# Tuning a nanobody against a HicB family antitoxin

Our target is a type II toxin-antitoxin system HicB family antitoxin from a Chloroflexota bacterium.

Target sequence: MSEQFDHYSVVIQWSVPDNVYIARVPELPGCETHGSTYEEAIQRIQEVIELWIDASKEWGKPIAAPRVLLAS

Starting nanobody, numbered sequentially: QVQLVESGGGLVQAGGSLRLSCGASGTGATELLTGWYRQASGKQRELVASINSDGSTNYADSVKGRFTISRDNAKNTVYLQMNSLKPEDTAVYYCKALYRESGFLFVYWGQGTQVTVSS

The two are predicted to dock like this:
């Protein structure tokens, strides 16, 4: 109920065949988007994460926790 | 590419009803989820209702029993029927949708439509 779903990892990689930056969320398989710049890709993936989380909460579907960096 | 256009907002007295429409245009993408969100002046945006591609629906507790979300696939339109409206329902209402296009996800949203409920 009071869980926070932020701090997800984002990986941005240039895709040669698609000629765009692909942004993906490793914790959330299938949560991927793209943009023509780093900035566009990061903005779009944040919007996708937000809607993914909102929808998952309303549906009662499991949501993987973010993989945060801890001291080793 | 998809464009979303909201309509149906307006001024209504408490206890009244409005039907919002979210028309989608464009092709080449698969709708996964469409949601209605609202933002009252000075408040954070909140999810009101959502409908996924298989037709299942969800509602915020504040609107359950009063609002109904539905989809007309032939018209590519998602509706929000708002009954028993209260002054606290006053807000700008936005439709936002999550689409899959060639294996990637995109969010599309409209400019919003104002709903004002007078007491």
């Amino acid at each position: 109920m009071s869980e926070q779903f932020d701090h997800y990892s984002v990986v941005i990689q240039w895709s040669v065949p698609d000629n765009v930056y692909i942004a993906r969320v490793p914790e959330l398989p299938g949560c991927e988007t793209h943009g023509s710049t780093y900035e566009e890709a990061i903005q779009r993936i944040q919007e996708v994460i937000e809607l993914w989380i909102d929808a998952s909460k309303e549906w009662g579907k499991p949501i993987a926790a973010p993989r945060v960096l801890l001291a080793s | 590419q998809v464009q979303l256009v909201e309509s149906g907002g307006g001024l209504v007295q408490a206890g009244g009803s409005l039907r919002l429409s979210c028309g989608a245009s464009g092709t080449g993408a698969t709708e996964l989820l469409t949601g209605w969100y609202r933002q009252a002046s000075g408040k954070q945006r909140e999810l009101v209702a959502s409908i996924n591609s298989d037709g299942s629906t969800n509602y915020a507790d504040s609107v359950k029993g009063r609002f109904t979300i539905s989809r007309d696939n032939a018209k590519n339109t998602v509706y929000l029927q708002m009954n028993s409206l209260k002054p606290e329902d006053t807000a700008v209402y936005y439709c936002k949708a999550l689409y899959r296009e060639s294996g990637f996800l995109f969010v599309y949203w409209g400019q919003g439509t104002q709903v004002t409920v007078s007491s």

Every structure and outcome here comes from computation, with nothing measured at the bench.

## CDR2 and the target's E58

We begin with S50R/N58G in the nanobody, and predicted affinity is higher. S50 only grazes the target's E58 and W59, whereas R50 reaches E58 and forms a salt bridge. Glycine gives up most of N58's contact, while the binder's K96 gains a salt bridge to the target's E50. The new charge pairs plausibly outweigh the lost packing, though we cannot separate the replacements. This becomes the baseline.

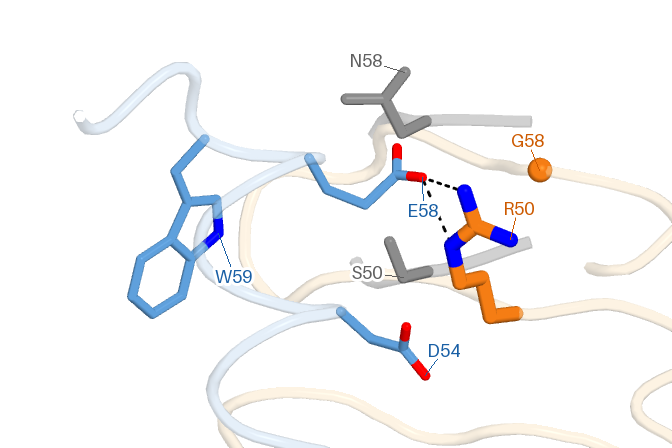
S50R/N58G near the target's D54, E58 and W59, with old side chains gray, new ones orange and target residues blue. In every panel, a dashed line is a polar contact in that particular model; a bond that most other predictions lack is treated as absent in the text.

## Contacts across the three loops

Now take K96R/L98F, which the calculation strongly disfavors. In the baseline, K96 pairs with the target's E50 and touches L51, and L98 rests on V48 and L51. Larger side chains may crowd this helix, but the variant cannot be placed reliably, so that is a guess.

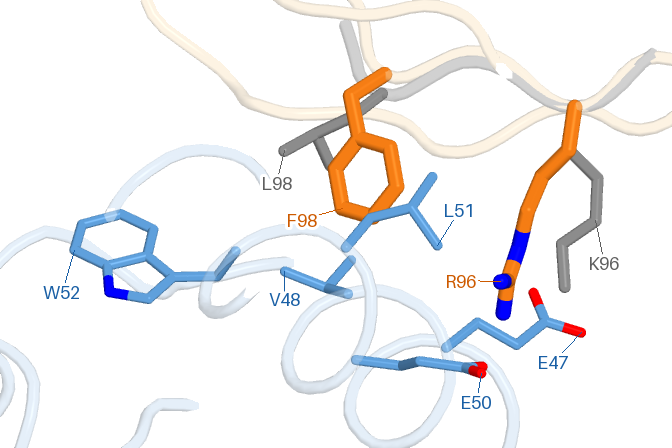
K96R/L98F laid onto the baseline's pose, beside the target's V48, E50 and L51.

With R50S/N52L/L105N, predicted affinity is far lower, and the binding geometry is uncertain. We remove the salt bridge to the target's E58, change a neighbor of W59, and put a polar amide where leucine meets the target's V48 and W52. Any of these could be costly.

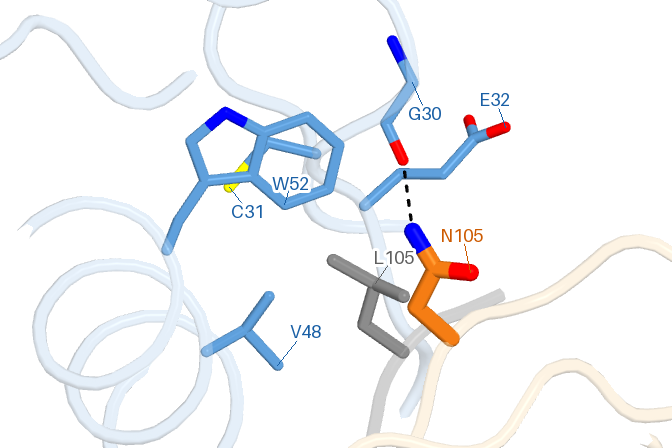
L105N with the target's E32, V48 and W52.

L32P/R100S is predicted to destabilize the complex greatly, again leaving no dependable structure. The binder's L32 only brushes the target's W59, and R100 has no persistent partner, so contacts do not explain this. Perhaps the loops change shape, since proline restricts the backbone.

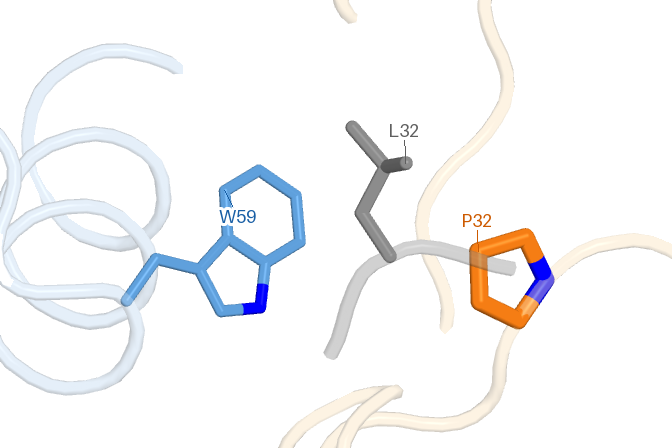
L32P laid onto the baseline's pose, near the target's W59.

Next comes L32Y/D54V/F104L, also heavily disfavored by the calculation and without a reliable placement. The binder's L32 and D54 are marginal neighbors of W59, but F104 spreads across the target's I22, E32, T33 and H34. Losing that flat ring is a natural suspect, though nothing isolates it.

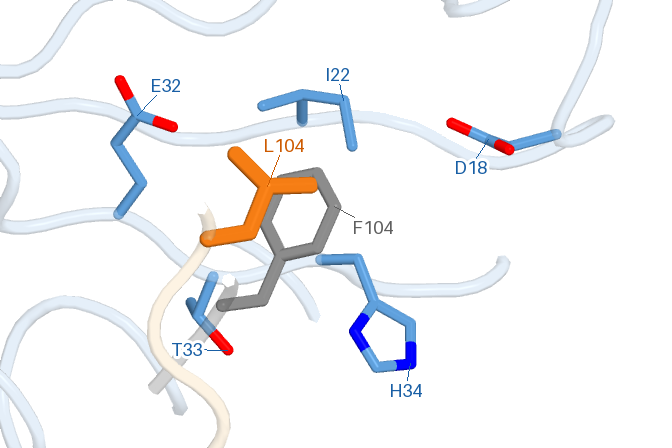
F104L with the target's I22, E32, T33 and H34.

## Along the target's helix

For G58N/L98M, predicted affinity is much higher. Restoring asparagine restores packing against the target's E58, this time with R50 present. Yet M98 touches V48 and L51 more lightly than leucine does, the binder's L33 loses the target's A55, and K96 loses its salt bridge. The contacts hardly account for so large a gain. We carry both replacements into the new baseline.

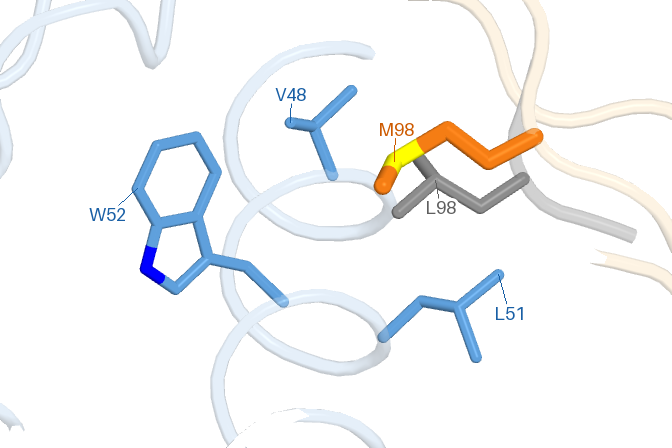
L98M beside the target's V48, L51 and W52.

S56R/F106Y/V107L is strongly disfavored by the calculation, and its position on the target is unresolved. In the baseline, S56 skims the target's W59, F106 lies against H34 and R44, and V107 fits against E47, V48 and L51. Every replacement adds bulk, so crowding is one possibility.

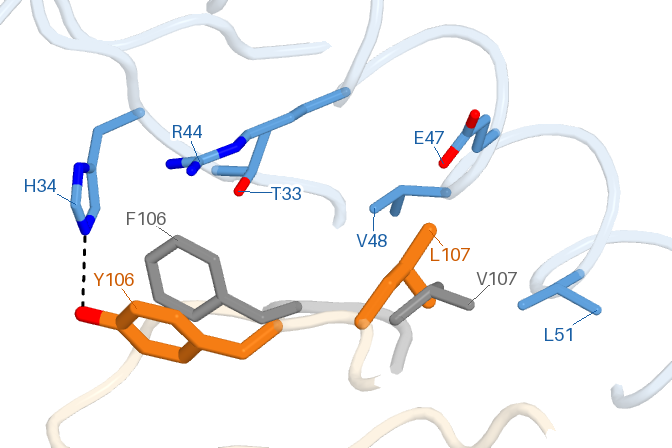
F106Y/V107L with the target's H34, R44, E47, V48 and L51.

Consider L33V/S56E/N58R, which is predicted to stabilize the complex. V33 keeps the target's L51 and adds W59, and E56 settles against that same tryptophan. The binder's R58 lies along the target's E58 and W59 and hydrogen-bonds to the E58 backbone, while M98 closes in on L51. Together they seem to enclose the large indole ring more fully. This is our new baseline.

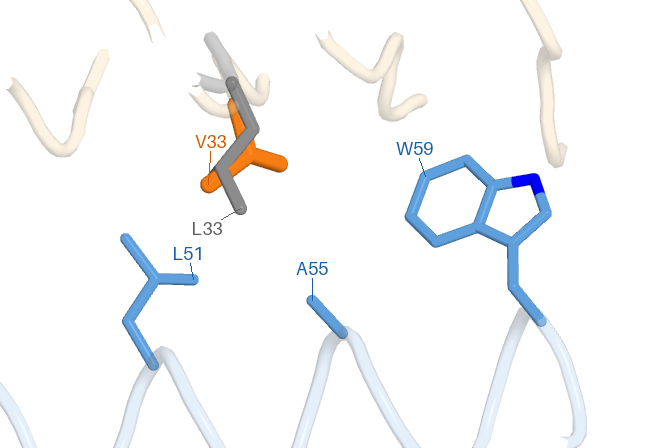
L33V beside the target's L51, A55 and W59.

I51Q/R58H leaves predicted affinity essentially unchanged. The binder's position 51 stays peripheral, and histidine keeps the packing on the target's E58 and W59 but loses the hydrogen bond. Meanwhile, the binder's T57 gains a backbone hydrogen bond with W59, and R50 picks up the target's L51 as V107 loses it. These shifts may cancel. We keep the baseline.

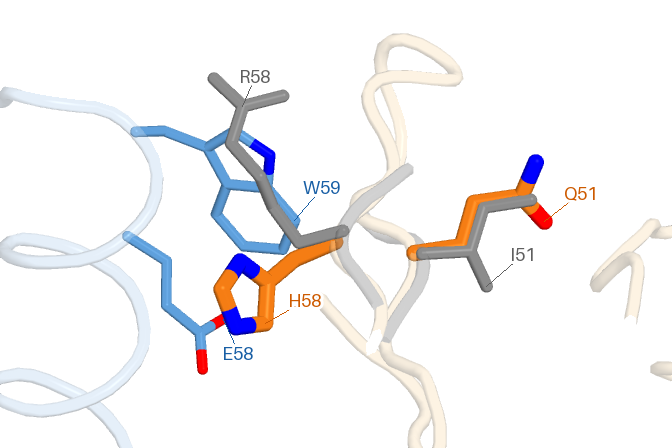
I51Q/R58H near the target's E58 and W59.

## The target's strand and its tryptophans

What about N52K/L105F? Predicted affinity falls sharply. K52 still meets the target's W59. Like leucine, F105 makes a backbone-to-backbone hydrogen bond with the target's E32, bonds to T33 through its backbone, and rests on V48 and W52. The same partners remain, so the contacts leave the drop unexplained.

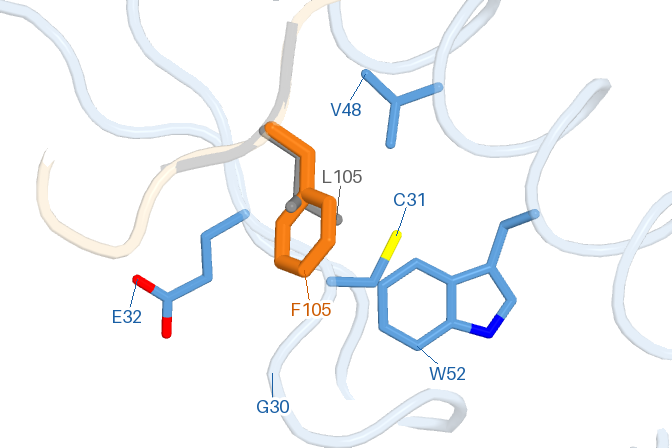
L105F with the target's E32, V48 and W52.

The calculation is about neutral on V33I/T57D. Isoleucine trades valine's packing on the target's L51 and W59 for glancing contact with L51 and A55, and the binder's position 57 stays at the fringe of W59. This edge appears to tolerate some variation, and the baseline stands.

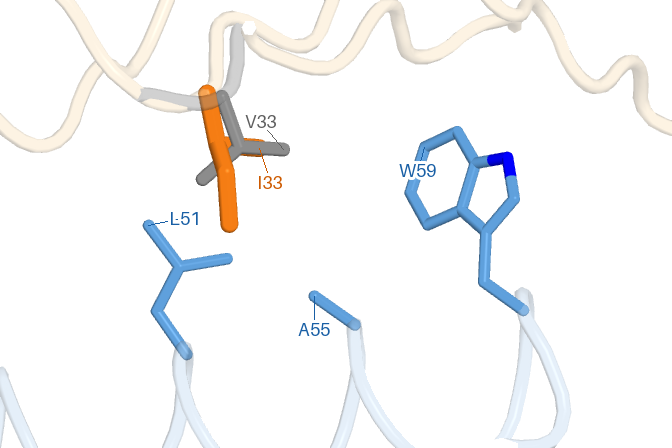
V33I beside the target's L51, A55 and W59.

I51W/R58G/F106E is predicted to destabilize the complex substantially. Yet the binder's E106 forms a salt bridge with the target's R44 and hydrogen bonds to T33 and H34, and F104 gains the target's D18. Against that, F106's aromatic packing disappears, G58 loses arginine's hydrogen bond and most of its contact, and the binder's W51 remains peripheral. New polar bonds, which must compete with water, may not repay those losses.

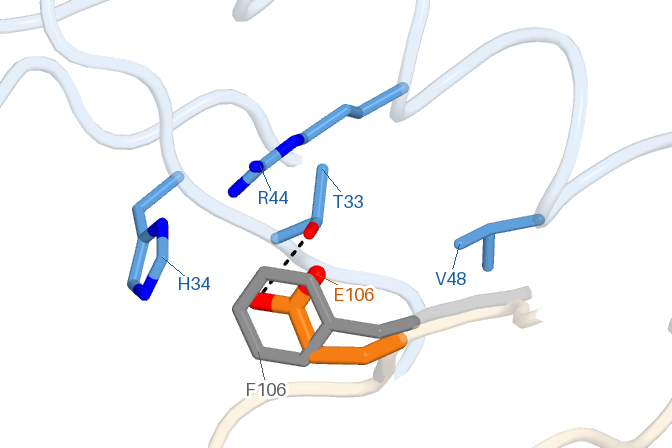
F106E with the target's T33, H34 and R44.

## Around the target's L51, E58 and W59

We turn to T34N/R50S/M98L, where predicted affinity is far lower and no trustworthy complex emerges. The binder's T34 has no regular partner, but R50 supplies the salt bridge to the target's E58 and M98 covers L51. Both revert to their starting residues. The result fits a role for them, although T34N could also disturb the fold.

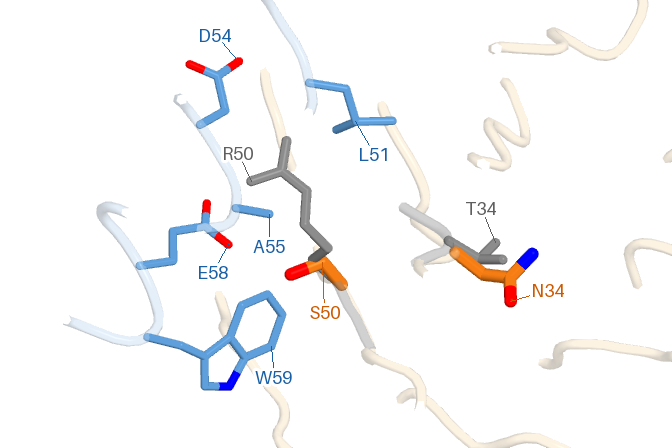
T34N/R50S laid onto the baseline's pose, near the target's L51, E58 and W59.

R50H/R58E/V107K is disfavored by a wide margin, with no convincing placement. We exchange both arginines near the target's E58 for a mostly neutral histidine and an acid that could repel it. We also put a charge where valine meets the target's V48 and L51. Each is a plausible liability.

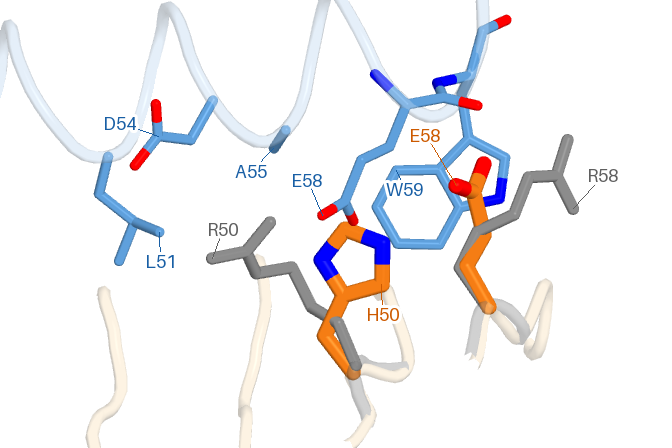
R50H/R58E laid onto the baseline's pose, near the target's D54, E58 and W59.

With E56Y/K96V, the calculation predicts a much less stable complex. Tyrosine still lies against the target's W59, but the shorter V96 scarcely reaches L51. R50 shifts toward the target's D54, bonding to its backbone. Both R50 and V33 lose W59, and the binder's R58 loses its hydrogen bond. The arrangement around the tryptophan seems to loosen.

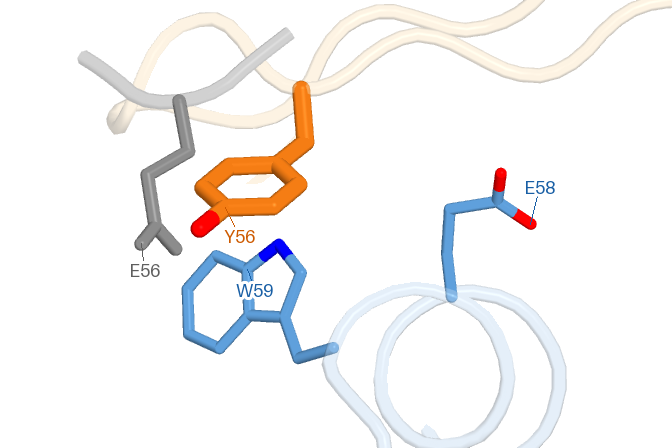
E56Y beside the target's E58 and W59.

## CDR3 against the strand

For L105Y/F106P, predicted affinity is far lower, and the model cannot settle on a binding mode. Tyrosine may be too large where leucine meets the target's V48 and W52. Proline removes the aromatic ring against H34 and R44, and could distort the adjacent backbone that pairs with E32. The baseline stays.

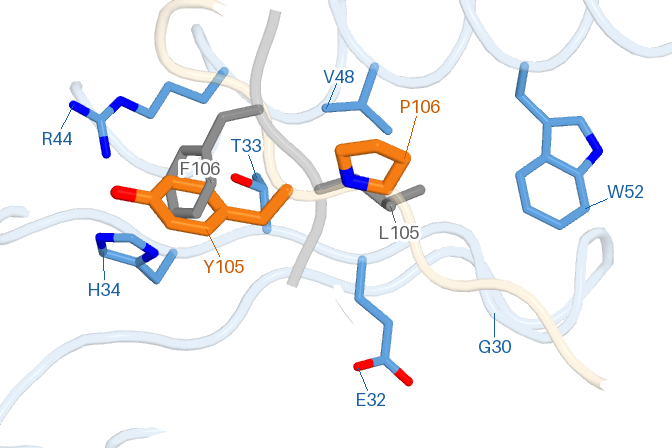
L105Y/F106P with the target's E32, H34, R44, V48 and W52.

## What this target asks of a binder

The best design overall carries L33V/S50R/S56E/N58R/L98M. Its modelled interface is confident, and its predicted affinity is far higher than the starting nanobody's.

Final sequence: QVQLVESGGGLVQAGGSLRLSCGASGTGATELVTGWYRQASGKQRELVARINSDGETRYADSVKGRFTISRDNAKNTVYLQMNSLKPEDTAVYYCKAMYRESGFLFVYWGQGTQVTVSS

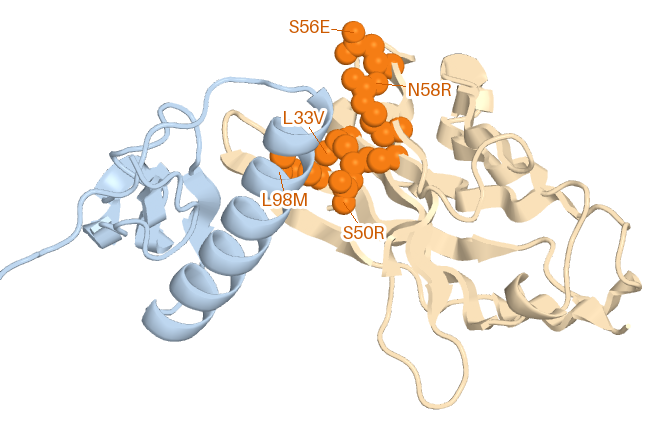
The whole final complex, with the target pale blue, the binder pale orange and side chains that differ from the start as orange spheres.

At the target's strand and adjoining helix, the predictions favor a hydrophobic CDR3. That means aromatic F104 over I22 and E32 through H34, L105 against V48 and W52 with its backbone paired to E32, aromatic F106 against H34 and R44, and compact V107 against E47, V48 and L51. Every design that alters this stretch is strongly disfavored, though each carries several replacements.

Farther along the helix, the predictions favor the long, flexible K96 and M98 against the target's L51, and R50 forming a salt bridge with its E58. The binder's V33, N52, E56 and R58 gather around W59. There is some latitude here, since designs with isoleucine at 33 or histidine at 58 hold level.

The calculations argue against extra bulk or charge in the hydrophobic CDR3 stretch, proline in these loops, and losing R50 or placing an acid at the binder's position 58. They also remind us that new hydrogen bonds and salt bridges do not guarantee higher predicted affinity.